Q: The target is a stress-response A/B barrel domain-containing protein from Tremellomycetes.

Target sequence: MPKIVHIVLWKLKRPSALTSTSTEEVLAKAKEAINALKNVPGPESVHLGPPLLDARAKGFDYGLYSIFSSAEALQTYAVSEAHVKVVTENVRPNVDDVFAYDFVLEE

Starting minibinder: GSLSESEFDRIVLKALKKFAKENFGVDDPRKLFKVVKEYVKKGGGKTKEEIVKYVKEFIDLNV

Structure prediction before any mutation:
């Protein structure tokens, strides 16, 4: 069964102009919250990080690269209670937009 | 006035099945039904169009 590459990119929420909280602090807290995805079972590997260079990042601030053993493993993960909980508590409050791109890892 | 509870549930479930299939390839997303209903209610979805929009929004971020 072929492995699946699961790529997710996020645009993170910025603080309101009316608050004194720095953008850097808000973004750092958002990234730390999203890192909880490393604790969700299912993937063979999970890696998260910011873009190396903003110029080509299309406004995306943070990304996830993960590998699944099969399309079925990815489907099970997508609807799993552990995944939904982390997305609800750690991801949704911190993001304005998401891009997801999954493909078969041919080898 | 407003949609009955049963009409609301039907619209949510139908949209959930459509979007979960399109986005995850999942045929039976009923594990998500309760949490998706809560999300739609929190967003204040009252019309069919608003309910469908909130279900799509939930699914789009559930990656």
């Amino acid at each position: 069964m072929p492995k699946i590459v699961h790529i997710v990119l996020w645009k993170l929420k910025r603080p309101s102009a009316l608050t004194s909280t720095s953008t850097e602090e808000v973004l750092a807290k958002a990234k730390e919250a999203i890192n909880a995805l490393k604790n969700v079972p299912g993937p063979e590997s999970v890696h998260l990080g910011p873009p190396l260079l903003d110029a080509r990042a299309k406004g995306f601030d943070y990304g996830l690269y993960s590998i699944f053993s099969s399309a079925e493993a990815l489907q099970t993960y997508a609807v799993s209670e552990a995944h939904v909980k982390v997305v609800t508590e750690n991801v949704r409050p911190n993001v304005d937009d998401v891009f997801a791109y999954d493909f078969v890892l041919e080898e | 006035g407003s949609l009955s509870e049963s009409e609301f549930d039907r619209i949510v479930l139908k949209a959930l099945k459509k979007f979960a299939k399109e986005n995850f390839g999942v045929d039976d997303p009923r594990k998500l039904f309760k949490v998706v209903k809560e999300y739609v209610k929190k967003g204040g979805g009252k019309t069919k169009e608003e309910i469908v929009k909130y279900v799509k929004e939930f699914i789009d971020l559930n990656v």

A: All structures and binding effects here are computed, not measured, and may be mistaken.

Q: Consider V26E/L32F/E57Y. Binder Val26 touches target Gln75 and Val79, Leu32 meets target Val79, and Glu57 grazes target Arg92. Does it raise, lower, or preserve binding?

A: It lowers predicted binding sharply, leaving no reliable pose. Charge beside target Val79 may spoil a nonpolar contact.

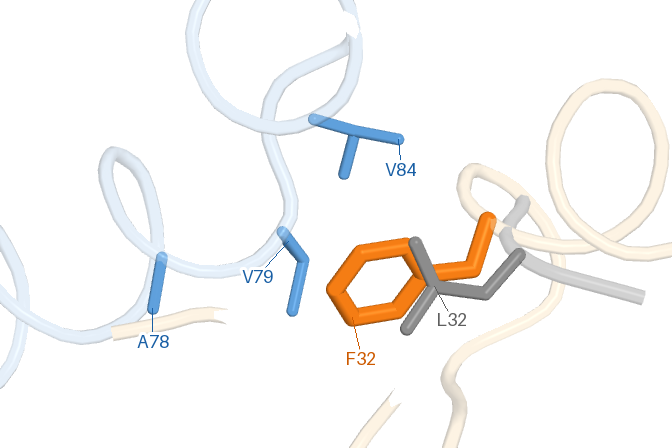
L32F near target Ala78, Val79 and Val84, with the old side chain gray, the new orange and target residues blue. In every panel, a dashed line is a polar contact in that particular model; a bond that most other predictions lack is treated as absent in the text.

Q: Binder Gly25 and Val26 contact target Gln75, while Val63 meets target His6, Val8 and Ala100. Is binding gained or reduced with G25N/V26Q/V63W?

A: Greatly reduced, the prediction says, with no dependable placement. Tryptophan may be too bulky against the target's strands.

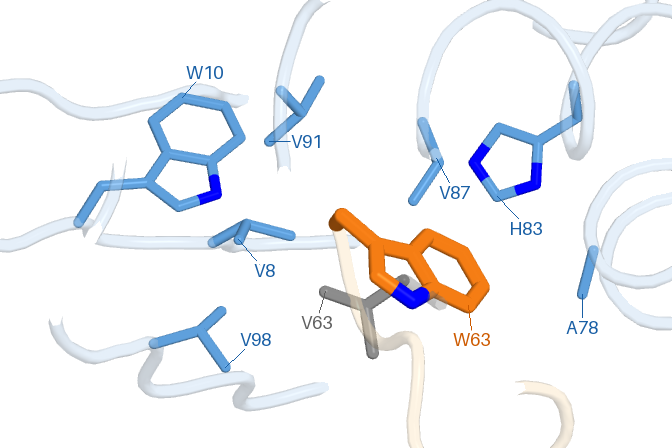
V63W among target Val8, Trp10, His83 and Val98.

Q: Binder Leu32 touches target Val79, Phe58 lies against target Arg92, and Asn62 hydrogen-bonds to target Ala78's backbone. Summarise the consequence of L32I/F58W/N62V.

A: Reduced predicted binding, and an uncertain pose. Valine cannot make asparagine's side-chain hydrogen bond, which may contribute.

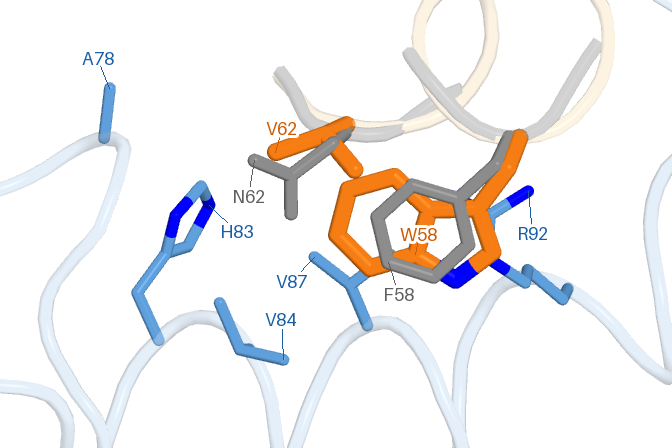
N62V and F58W beside target Ala78, His83 and Arg92.

Q: Binder Phe24, Gly25 and Leu32 contact target Ala78, Gln75 and Val79, respectively. Is binding diminished in the F24D/G25P/L32D mutant?

A: Yes, severely, and the prediction finds no convincing pose. Aspartates probably suit this nonpolar patch poorly, and proline may distort the loop.

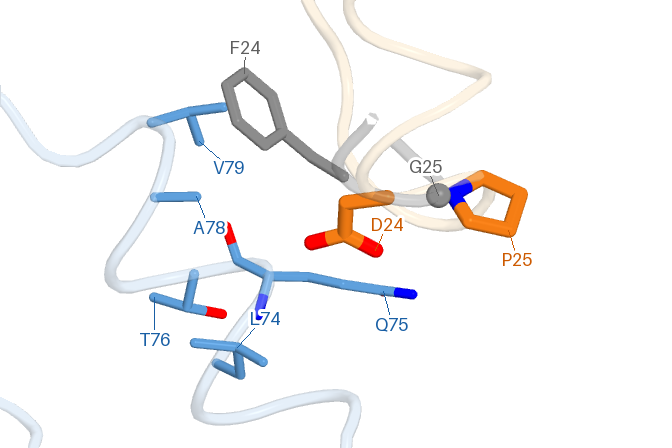
F24D and G25P, laid onto the earlier pose, near target Gln75, Ala78 and Val79.

Q: Binder Lys31 grazes target Val79, and Phe58 rests on target Arg92. Does K31V/F58Y undermine the running best?

A: Yes, predicted binding falls steeply. No trustworthy pose emerges to explain why.

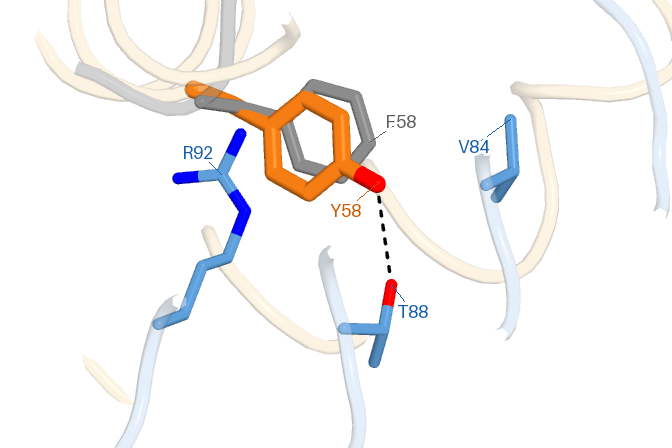
F58Y beside target Val84, Thr88 and Arg92.

Q: Consider Y54K/L61F/V63I. Binder Tyr54 lacks steady contact, Leu61 touches target Arg92, Val95 and Val98, and Val63 meets target His6, Val8 and Ala100. Does binding rise, fall or hold?

A: It is predicted to fall. Phe61 spans target Val95 through Val98, and Ile63 adds target His83 and Val98, so the contacts don't explain the loss.

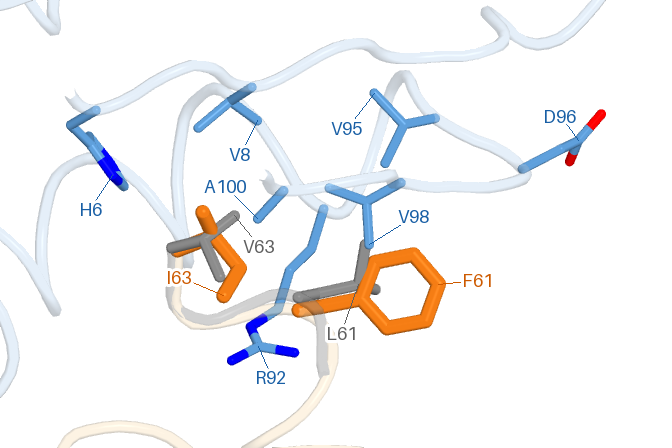
V63I and L61F near target Val8, Val95, Val98 and Ala100.

Q: Binder Lys31 skims target Val79, while Phe58 and Leu61 share target Arg92. Is binding gained or reduced with K31G/F58W/L61F?

A: Gained, by prediction, making this the running best. Gly31 has no steady contact, Trp58 keeps target Arg92 and adds Val84, and Phe61 covers target Val95 through Val98. Binder Val63 gains a backbone hydrogen bond to target His83. The larger rings may fit better together, but no mutation is isolated.

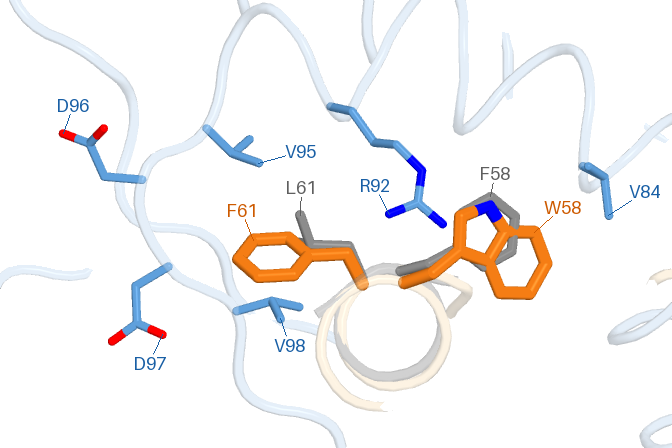
L61F and F58W against target Val84, Arg92, Val95 and Val98.

Q: Summarise the consequence of W58H/F61Q/N62L, which replaces those two rings and the binder asparagine bonded to target Ala78.

A: Much weaker predicted binding, without a settled pose. It probably sacrifices both nonpolar packing and a hydrogen bond.

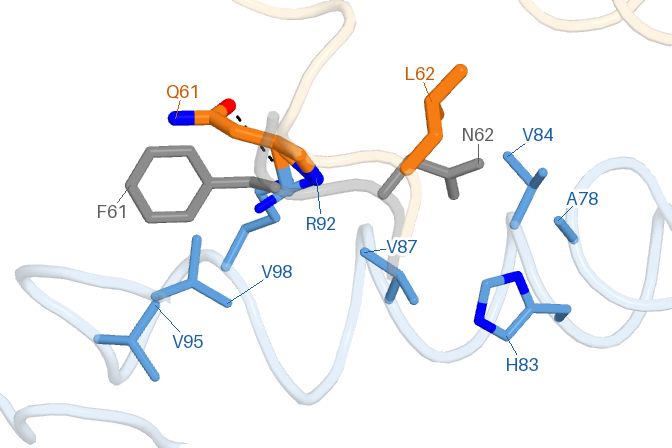
N62L and F61Q near target Ala78, His83, Val95 and Val98.

Q: Binder Asp60 grazes target Val98, Phe61 lies against it, and Asn62 bonds to target Ala78. Is binding diminished in D60L/F61L/N62M?

A: Yes, heavily in the prediction, and placement is uncertain. Losing Asn62 is again a plausible cause.

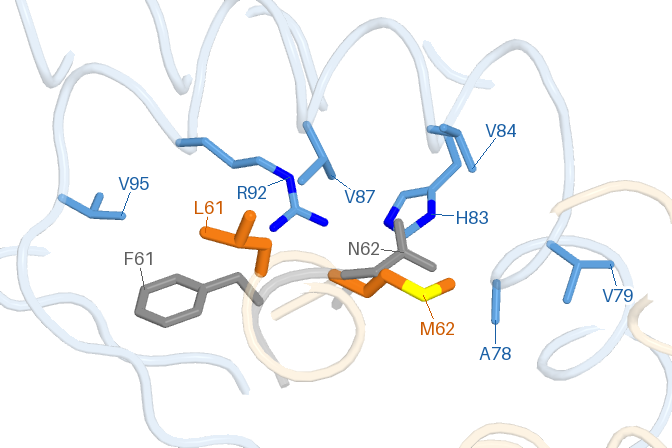
F61L and N62M, laid onto the earlier pose, near target Ala78, His83 and Val95.

Q: Binder Leu32 touches target Val79, Trp58 target Val84 and Arg92, and Phe61 target Val95 through Val98. Does L32I/W58S/F61L undermine the running best?

A: Yes, modelled binding drops sharply, with no clear pose. Serine may be too small and polar to replace tryptophan's packing.

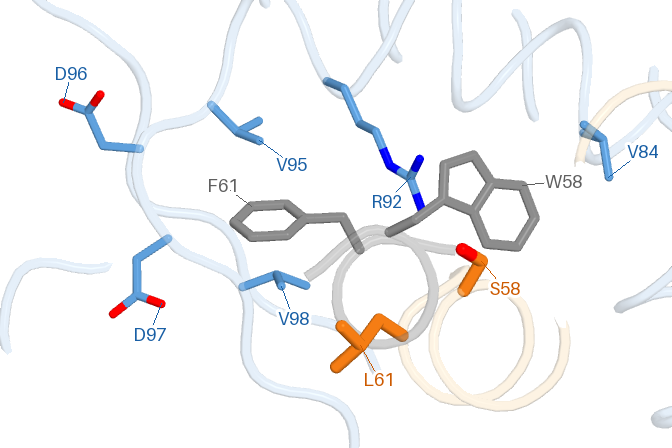
F61L and W58S beside target Val84, Arg92, Val95 and Val98.

Q: Consider V35Q/W58Y/D60L. Binder Val35 and Trp58 share target Val84, and Asp60 brushes target Val98. Does it raise, lower, or preserve binding?

A: It lowers predicted binding greatly. Gln35 still touches target Val84, but Tyr58 doesn't, and Leu60 remains peripheral. Binder Val63 loses its bond to target His83. Poorer nonpolar cover of target Val84 may matter.

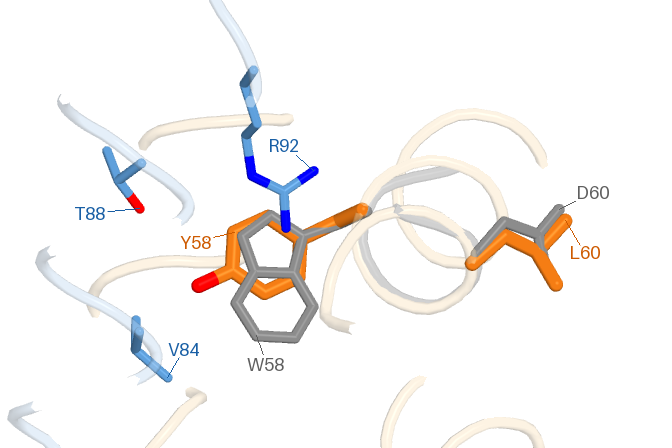
W58Y and D60L with target Val84, Thr88 and Arg92.

Q: Binder Phe24 and Leu32 rest on target Ala78 and Val79, and Gly25 now only grazes target Gln75. Is binding gained or reduced with F24I/G25N/L32D?

A: Much reduced, by prediction, with no credible pose. Aspartate facing target Val79 is again a suspect.

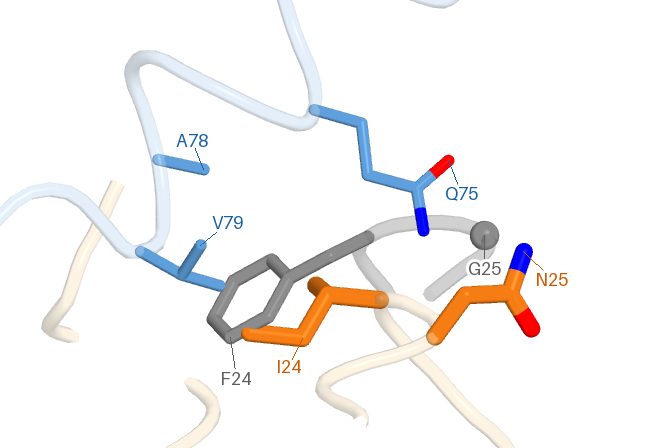
F24I and G25N near target Gln75, Ala78 and Val79.

Q: Binder Trp58, Phe61 and Val63 cover target residues including Val84, Val98 and Val8, respectively. Summarise the consequence of W58D/F61Y/V63T.

A: Strongly reduced predicted binding, and an unresolved pose. All three add polarity, which these valines probably disfavor.

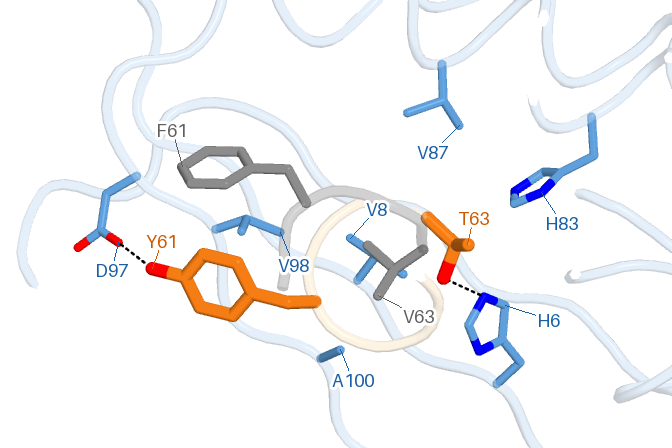
V63T and F61Y near target His6, Val8, Val98 and Ala100.

Q: Binder Phe24 sits on target Ala78, and Leu32 on target Val79. Is binding diminished in F24Y/L32M?

A: No, predicted binding is enhanced, and this becomes the running best. Tyr24 reaches both target residues, while Met32 keeps target Val79. Binder Val35 gains target Thr88. Target Arg92 trades binder Trp58 for a hydrogen bond with binder Tyr39 and a salt bridge with binder Glu57, suggesting that the interface resettles.

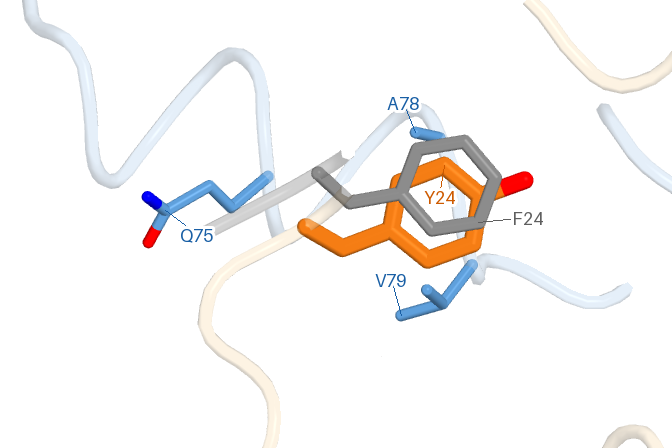
F24Y beside target Gln75, Ala78 and Val79.

Q: Binder Tyr39 bonds to target Arg92, Ile59 lacks steady contact, and Val63 meets target Val8, His83 and Ala100. Does Y39F/I59V/V63K undermine the running best?

A: Yes, predicted binding is far weaker. Phe39 touches target Arg92 without the hydrogen bond. Lys63 adds target Val98, but holding a charge among nonpolar residues is probably costly.

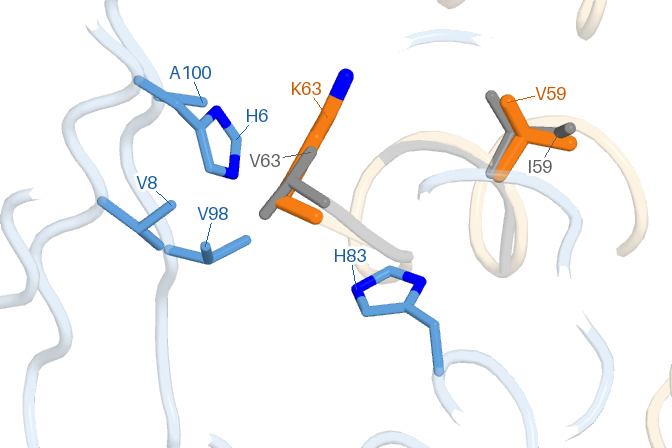
V63K and I59V with target Val8, His83, Val98 and Ala100.

Q: Consider Y39F/G43E/V63K, which alters those same contacts plus binder Gly43, a residue with no steady target partner. Does binding rise, fall or hold?

A: It falls steeply in the prediction. Glu43 finds no partner, and Lys63 again meets target Val8, Val98 and Ala100. Either repeated mutation could be responsible.

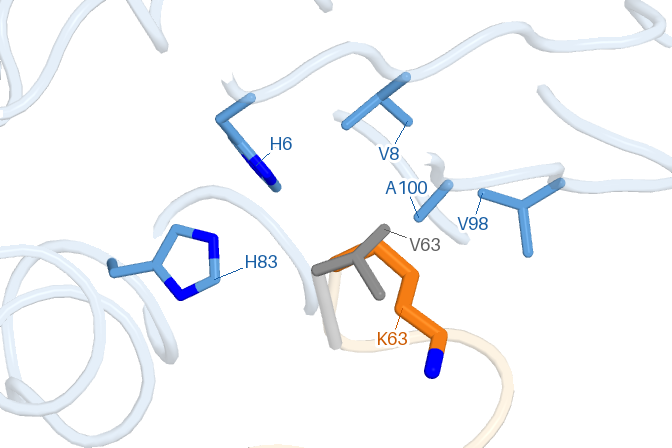
V63K among target His6, Val8, Val98 and Ala100.

Q: Binder Lys34 lacks steady contact, Tyr39 bonds to target Arg92, and Trp58 touches target Val84. Is binding gained or reduced with K34R/Y39F/W58L?

A: Gained, by prediction, and these mutations are kept. Arg34 forms a salt bridge with target Glu81, Leu58 fits against target Val84 and Thr88, and Phe39 stays on target Arg92. Binder Gly25 and Gly31 gain backbone hydrogen bonds to target Gln75 and Glu81, respectively. These additions may work together. Since Y39F is tolerated here, V63K looks the likelier cause of the previous two losses.

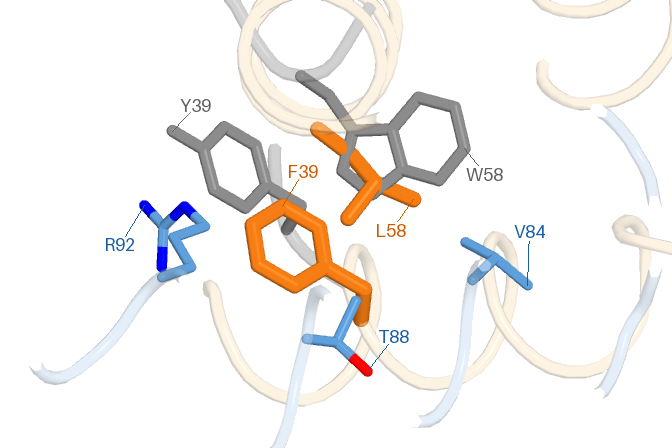
W58L and Y39F against target Val84, Thr88 and Arg92.

Q: Which design is best overall?

A: F24Y/K31G/L32M/K34R/Y39F/F58L/L61F, which has a confidently modelled interface and is predicted to bind far better than the start.

Final sequence: GSLSESEFDRIVLKALKKFAKENYGVDDPRGMFRVVKEFVKKGGGKTKEEIVKYVKELIDFNV

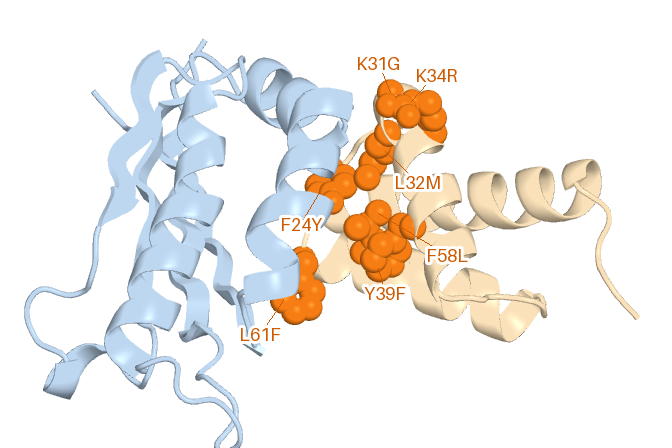
The final complex, with the target pale blue, the binder pale orange and side chains that differ from the start as orange spheres.

Q: What does this target want from a binder?

A: The predictions favor nonpolar packing edged with polar bonds, though mutations always come in groups, so individual preferences are inferred. Binder Tyr24, Val26 and Met32 surround target Val79, while binder Val35 and Leu58 cover target Val84. Position 58 accepts leucine or tryptophan. Aromatic Phe61 suits target Val95 and Val98, and compact Val63 suits target Val8 and Ala100.

For polar bonds, they favor binder Arg34 opposite target Glu81, binder Glu57 opposite target Arg92, and binder Asn62 bonding to target Ala78 and His83, with glycines at binder positions 25 and 31. They disfavor acidic residues at binder positions 24, 26 and 32, polar residues at 58, charge or bulk at 63, and replacing Gly25 or Asn62.